Substitutions in a minibinder designed against NuoE

The target is NADH-quinone oxidoreductase subunit NuoE from Chloroflexota.

Target sequence: MSVATEQAPSAVLDVSPEEKAVLDQILAENKGKPGATMVVLTLTQEKLGYVSPAMQRYLARELGVPLSHIYGVLTFYSFFRMSPVGRHKISICLGTACYVRGGPTLLEKFQQVLGVGVGETTEDRRFTLEVCRCVGACSQAPVVMIDDDIIGRVQPQNVGKILRDYE

Starting binder sequence: GGEEDRLLREFGRRRLEIARRYLGRELERQKREFKRLFERYRRRIKDRKRRLKLYRMADGAVQYLQKGSTEESLRELERMVREVLA

Co-folded model of the target and the binder:
Amino acid sequence: MSVATEQAPSAVLDVSPEEKAVLDQILAENKGKPGATMVVLTLTQEKLGYVSPAMQRYLARELGVPLSHIYGVLTFYSFFRMSPVGRHKISICLGTACYVRGGPTLLEKFQQVLGVGVGETTEDRRFTLEVCRCVGACSQAPVVMIDDDIIGRVQPQNVGKILRDYE
Amino acid sequence: GGEEDRLLREFGRRRLEIARRYLGRELERQKREFKRLFERYRRRIKDRKRRLKLYRMADGAVQYLQKGSTEESLRELERMVREVLA
């Protein structure tokens, strides 16, 4: 448990100037149309990676809808993210073949090397660690997917080396 | 092209059928049924403009569920679906 500093920048500032520029463009194209809220949230996530609380407050104001409605949409659909994701997404396959061939051990090694748990993002926002059930390459178990790269027969001792290729 | 337009109309029709079937009751069951319907059509509709239309109709459905299943909110959902599909 840690004591938060008083007024973090994100709590005082709504969105960054760069984020605002993106959000304003999305709003200009969709505001006033039926169903604008869902479209704006989807496009925000496509372009910025997530819909932060600051973005939620800004969008609620600009769309003229309650913040609770924005939050309701984001929590109803499982594909939304409300927090930063890393530049690279690591997905550890825990499908049946990968599970029996050492997937859980491999996941544990990634957690140790990255310093994060499942669903979390490294402090430098380089990596987000996830699990998945099937990547279509289970014959090469254990499998890790990083971005669009599928890496088979991954050994725990090679995790650090693999990660060096992803700045 | 024409196949995805048909899918959009079908999604709109089926969403309204779900709303009418569960009017005033069983909101959790309606939510689950709608989520399954939405994901099925989201996977089948790939064109960007048509996906945006799908999302517009999905927004109306969430608003309907948040306001409760009333005749007034159902009429709003019907207007939304028709406007998006026009």
């Amino acid at each position: 448990m840690s004591v938060a500093t008083e007024q973090a920048p994100s709590a005082v500032l709504d969105v960054s100037p760069e984020e605002k520029a993106v959000l304003d463009q999305i709003l200009a194209e969709n505001k006033g149309k039926p169903g604008a809220t869902m479209v704006v949230l989807t496009l925000t996530q496509e372009k910025l990676g997530y819909v932060s609380p600051a973005m939620q407050r800004y969008l609620a104001r600009e769309l003229g809808v309650p913040l609770s409605h924005i939050y309701g949409v984001l929590t109803f659909y499982s594909f939304f993210r409300m927090s930063p994701v890393g530049r690279h997404k690591i997905s550890i396959c825990l499908g049946t073949a990968c599970y029996v061939r050492g997937g859980p051990t491999l996941l544990e090694k990634f957690q140790q090397v990255l310093g994060v748990g499942v669903g979390e993002t490294t402090e430098d926002r380089r990596f987000t660690l996830e699990v998945c059930r099937c990547v279509g390459a289970c014959s090469q178990a254990p499998v890790v997917m990083i971005d669009d790269d599928i890496i088979g027969r991954v050994q725990p001792q090679n995790v650090g080396k693999i990660l060096r290729d992803y700045e | 092209g024409g196949e995805e337009d048909r899918l959009l109309r079908e999604f709109g029709r089926r969403r309204l059928e779900i709303a009418r079937r569960y009017l005033g009751r069983e909101l959790e069951r309606q939510k689950r049924e709608f989520k399954r319907l939405f994901e099925r059509y989201r996977r089948r509709i790939k064109d960007r403009k048509r996906r945006l239309k799908l999302y517009r109709m999905a927004d109306g459905a969430v608003q309907y569920l948040q306001k409760g299943s009333t005749e007034e909110s159902l009429r709003e959902l019907e207007r939304m679906v028709r406007e998006v599909l026009a």

Every structure and binding effect described here was predicted by computation, and none was measured.

The first variant combined G60F and Q66E in the binder's third helix. G60 had no consistent contact with the target, while Q66 hydrogen-bonded to target H69. Predicted affinity rose, and this variant became the reference, the design against which later substitutions were judged. F60 lay against target P34 and G35, and E66 kept the hydrogen bond while fitting more closely against H69. An aromatic ring suits a proline-glycine surface and a carboxylate suits histidine, so either substitution could have contributed.

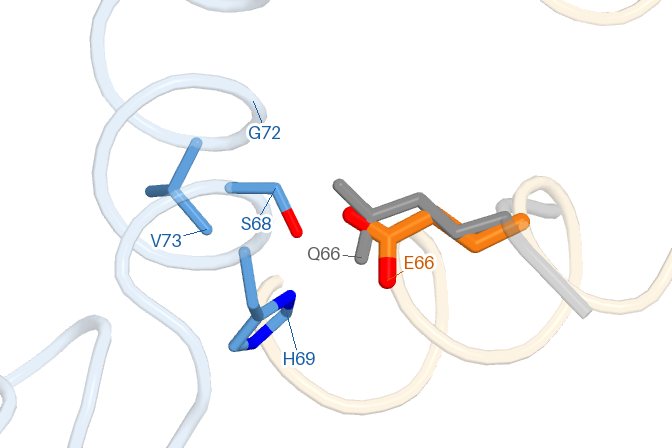
Q66E near target S68, H69, G72 and V73, with the old side chain gray, the new one orange and target residues blue. In every panel, a dashed line is a polar contact in that particular model; only those that persist from model to model count as bonds in the text.

L52F changed a third-helix leucine that rested on target L43. It scored above the reference and was carried forward. F52 reached both V39 and L43 on the target, and the larger ring probably covered this hydrophobic patch more fully. That apparently outweighed the loss of contacts from binder F34 and D59 to target Y77 and T37, and of a hydrogen bond from binder K35 to the backbone of target F76.

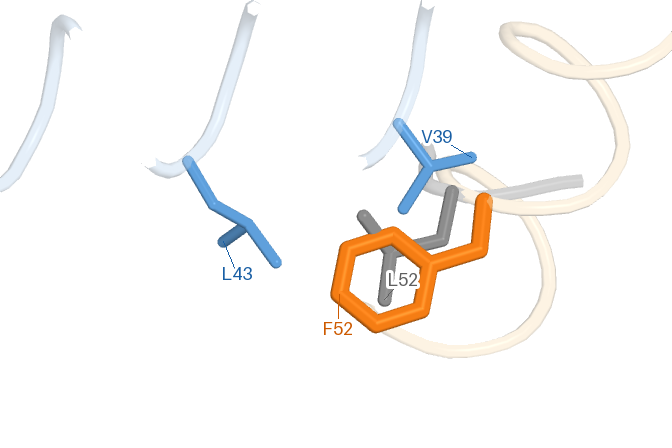
L52F beside target V39 and L43.

S69M altered a binder loop residue that made no lasting contact with the target. Predicted affinity fell sharply, and the serine stayed. M69 did not engage the target either, but the interface shifted: binder F60 left target P34 and G35, and binder A58 stopped resting on Y77, while binder F34, K35 and R56 gained contacts. The serine may help shape the loop after the third helix, though the contacts do not establish a cause.

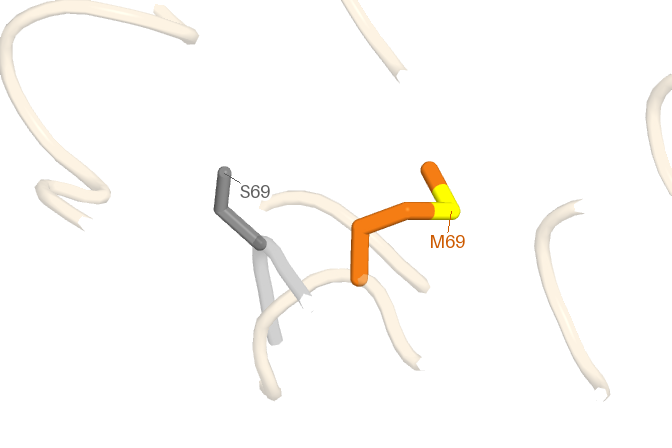
S69M, with no target residue near enough to be drawn.

R56A and A58Q were tried together in the third helix. R56 hydrogen-bonded to the backbone of target P34 and touched G35. A58 sat against target M38 and Y77, with its backbone hydrogen-bonded to Y77. The pair scored far below the reference, and no reliable binding arrangement was predicted. Removing a hydrogen bond and crowding a close contact were both plausible causes.

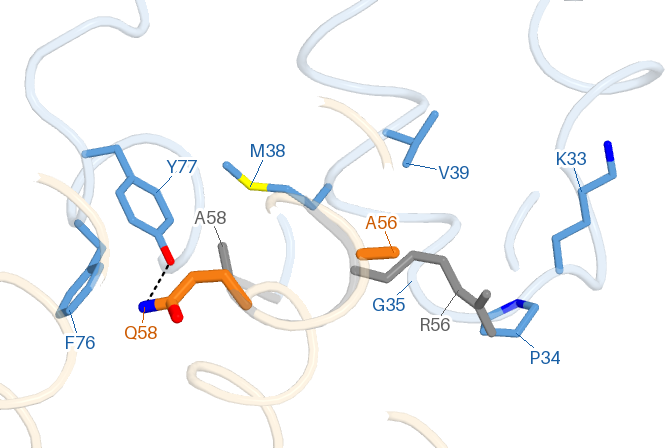
R56A and A58Q among target K33, P34, G35, M38, V39, F76 and Y77.

R42K, in the binder's second helix, replaced an arginine lying against target F79. The variant scored about level with the reference and was not kept. K42 only grazed F79, which suggests that close contact from this position added little.

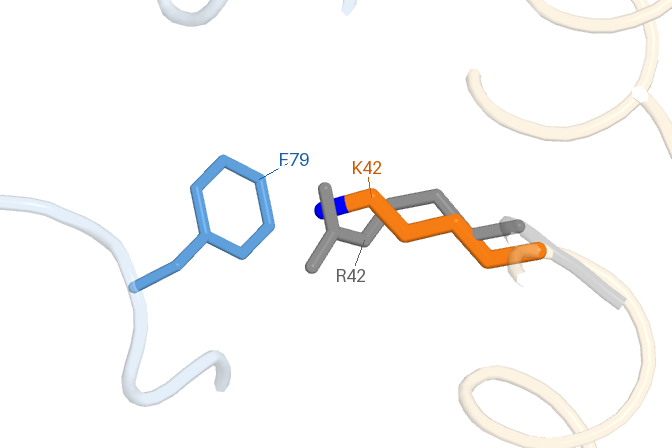
R42K next to target F79.

A58Q was then tried alone, changing the alanine that met target M38 and Y77. Predicted affinity dropped steeply, so the reference stood. Q58 still touched both residues and hydrogen-bonded to Y77, but binder F34 and V62 lost contact with target F76, and binder D59 with M38. The longer side chain probably wedged the surfaces apart. This substitution could by itself account for the low score of the earlier pair, leaving the cost of R56A unknown.

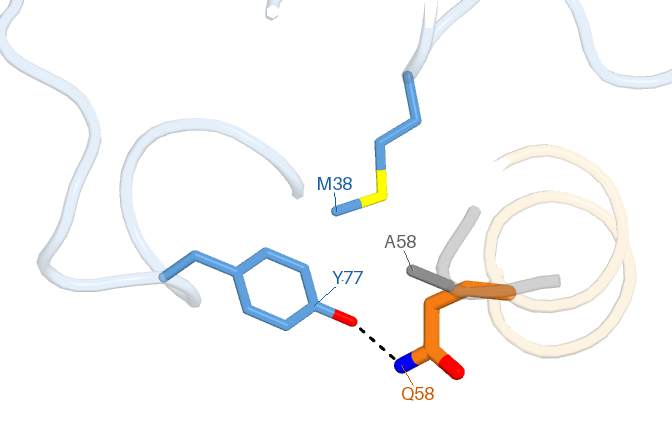
A58Q beside target M38 and Y77.

A58G took that same alanine in the smaller direction and came with L77M, at a fourth-helix position with no consistent target contact. The variant scored above the reference and replaced it, with both substitutions retained. G58 gave up the side-chain contacts with target M38 and Y77 but preserved the backbone hydrogen bond to Y77, and binder R56 gained contact with target V39. Binder M77 stayed out of the interface. Glycine usually costs helix stability, but here it may have let the helix settle closer, which would fit the glutamine result. An indirect contribution from L77M could not be excluded.

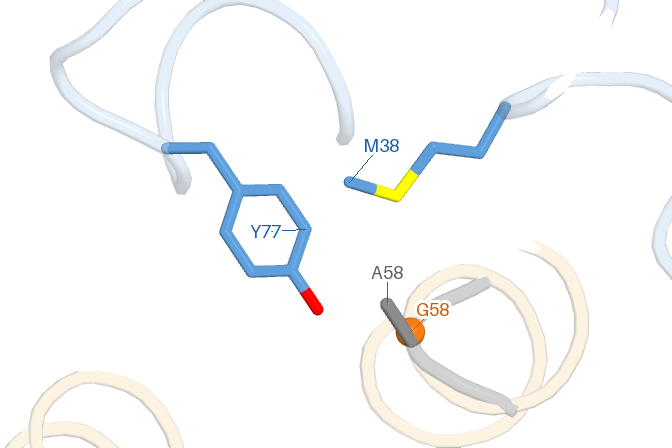
A58G beside target M38 and Y77.

F52I and E66Q revisited the binder phenylalanine covering target V39 and L43 and the glutamate bonded to H69. Predicted affinity was essentially unchanged, and neither was adopted. I52 touched only V39. Q66 hydrogen-bonded to H69 and the backbone of target S68, while binder V62 and Q63 gained contacts with target G72 and H69, respectively. Those gains may have offset the reduced hydrophobic coverage. A negative charge at binder position 66 did not appear essential.

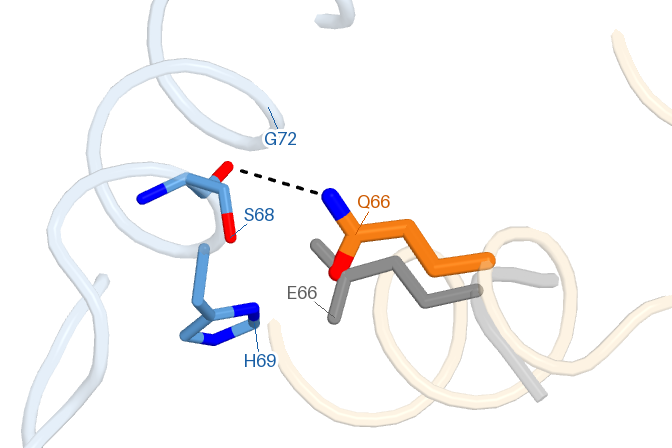
E66Q near target S68, H69 and G72.

R48S shortened a third-helix arginine that only brushed target L43. It scored much the same as the reference, which was retained. S48 had no persistent target contact, so the arginine was probably contributing little at this edge of the interface.

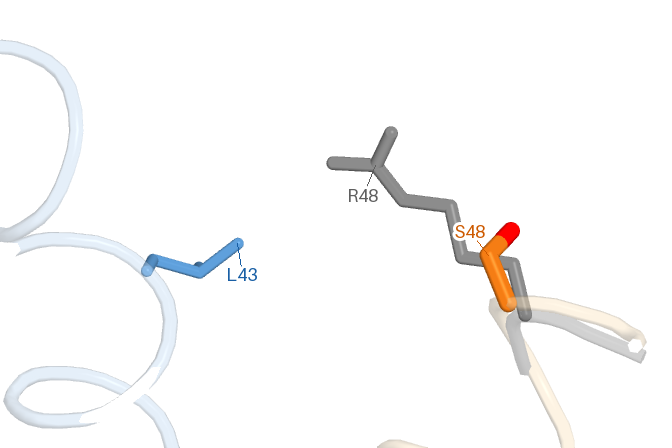
R48S near target L43.

R56M and E66F put hydrophobic side chains at two charged binder positions. R56 bonded to the backbone of target P34 and lay along G35 and V39, while E66 bonded to H69. Predicted affinity fell a long way, the binder could not be placed with confidence, and the pair was dropped. Neither new side chain can reproduce the hydrogen bond it replaced, a likely explanation that does not say which loss mattered more.

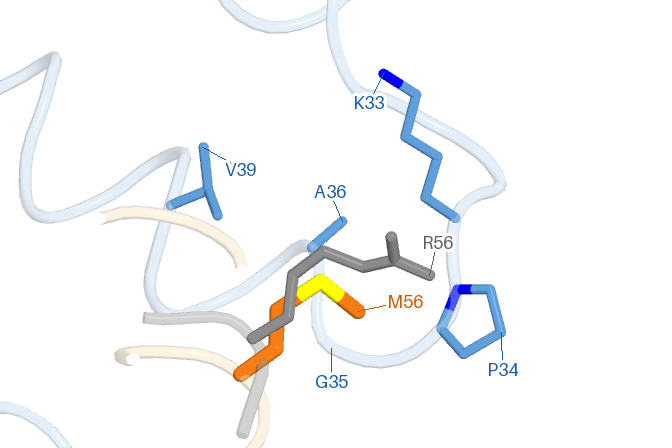
R56M overlaid on the reference pose, with target K33, P34, G35, A36 and V39.

K31L and R56E changed a second-helix lysine resting on target F76 and, again, the arginine bonded to the P34 backbone. This variant scored far below the reference, with no dependable pose, and was set aside. Glutamate cannot donate a hydrogen bond to a backbone carbonyl as arginine can, and leucine lacks lysine's reach and charge beside an aromatic ring. Arginine 56 had been replaced in several poorly scoring variants, which suggests it matters, but it was never changed alone.

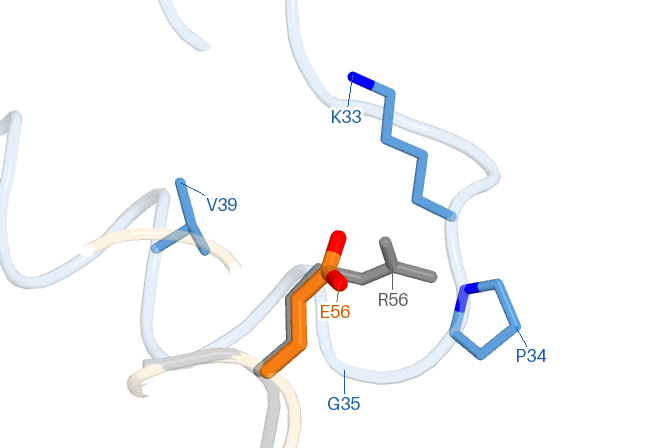
R56E overlaid on the reference pose, with target K33, P34, G35 and V39.

F38A was paired with E83I. Binder F38, in the second helix, nestled against target M38, Y77 and F79, whereas E83, in the fourth, scarcely reached P34. Predicted affinity fell heavily and the binding mode became uncertain, so neither was kept. Alanine would leave a gap in a cluster of methionine and aromatic side chains, making F38A the likelier cause, although the two were not separated.

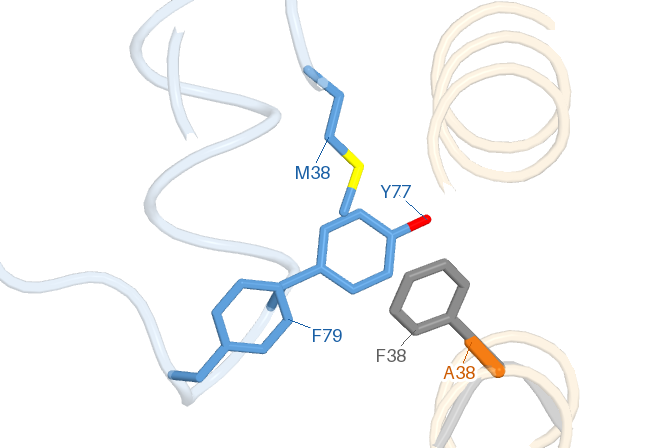
F38A overlaid on the reference pose, with target M38, Y77 and F79.

F38M changed the same ring, this time with Q63M at a third-helix glutamine in marginal contact with target G35 and H69. The combination scored far below the reference and was discarded, again without a trustworthy model of the complex. Methionine is hydrophobic but lacks the flat, rigid face of phenylalanine. Both variants at binder position 38 were consistent with a need for that ring, though Q63M may have carried its own cost.

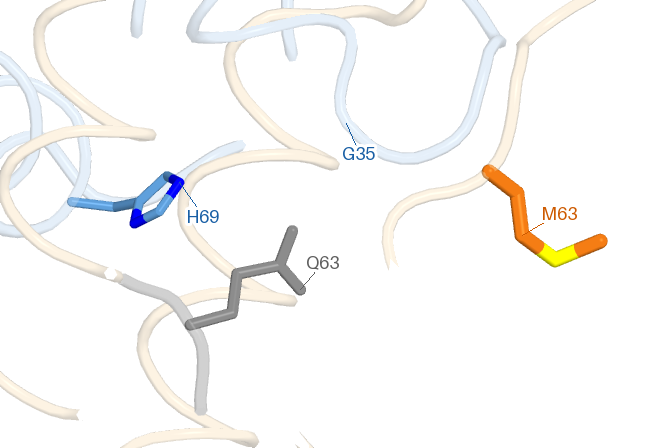
Q63M overlaid on the reference pose, with target G35 and H69.

A61F enlarged a third-helix alanine that made only glancing contact with target Y77. Predicted affinity held about steady, and the alanine was retained. F61 leaned on target F76, and binder F34 regained contact with Y77. There was evidently room for a ring, but F76 already had several binder side chains around it, so another may have buried little new surface.

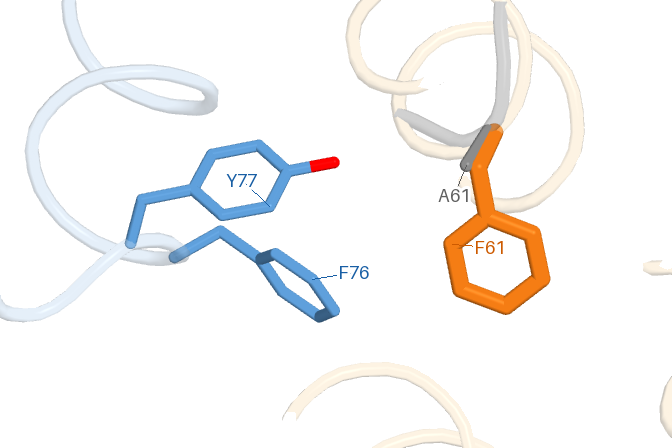
A61F beside target F76 and Y77.

E39R and Y55R introduced arginines into the binder's second and third helices. E39 hardly reached target F79, while Y55 covered target M38, V39 and T42. The variant scored far below the reference, yielded no convincing pose and was not adopted. Exchanging an aromatic ring for a charged group over a largely nonpolar patch was the more obvious liability, but E39R also reversed a charge and could have shared responsibility.

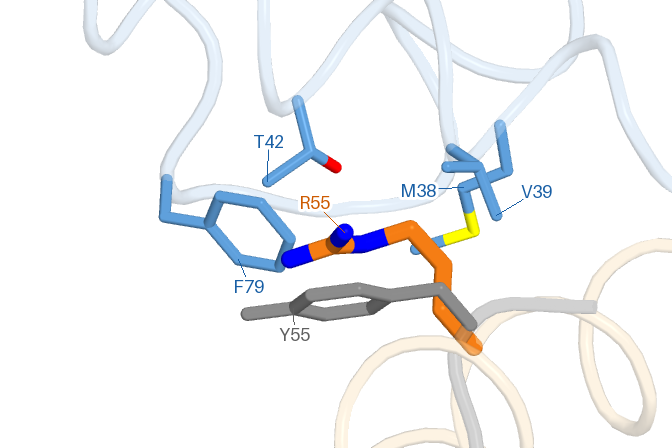
Y55R overlaid on the reference pose, with target M38, V39, T42 and F79.

The best design overall carried L52F, A58G, G60F, Q66E and L77M. It scored far above the starting binder, and its interface was predicted with confidence.

Final binder sequence: GGEEDRLLREFGRRRLEIARRYLGRELERQKREFKRLFERYRRRIKDRKRRFKLYRMGDFAVQYLEKGSTEESLREMERMVREVLA

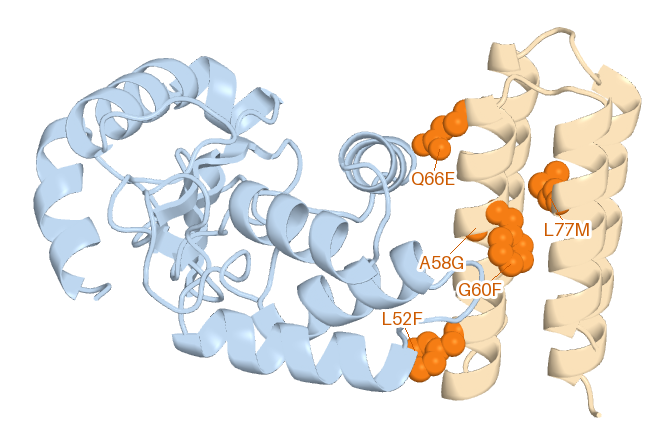
The final complex, with the target pale blue, the binder pale orange and side chains that differ from the start shown as orange spheres.

For this target, the predictions favor aromatic coverage of its nonpolar surface. Binder F38 meets target M38, Y77 and F79, binder Y55 covers M38, V39 and T42, binder F52 spans V39 and L43, and binder F60 lies over P34 and G35. Only F52 was shown to improve the score on its own. Binder K31, F34, K35, V62 and L65 surround target F76, where an extra ring brought no predicted gain.

The predictions also favor a very small residue at binder position 58, whose backbone bonds to target Y77, an arginine at 56 for the target P34 backbone, and a hydrogen-bonding glutamate or glutamine at 66 for target H69, which binder D59 also engages. Binder positions 42 and 48 appear tolerant. The clearest things to avoid are a long side chain such as glutamine at 58 and methionine in place of the binder's loop residue S69. On the weaker evidence of paired substitutions, the predictions also argue against losing the rings at binder positions 38 and 55 or the hydrogen-bonding groups at 56 and 66.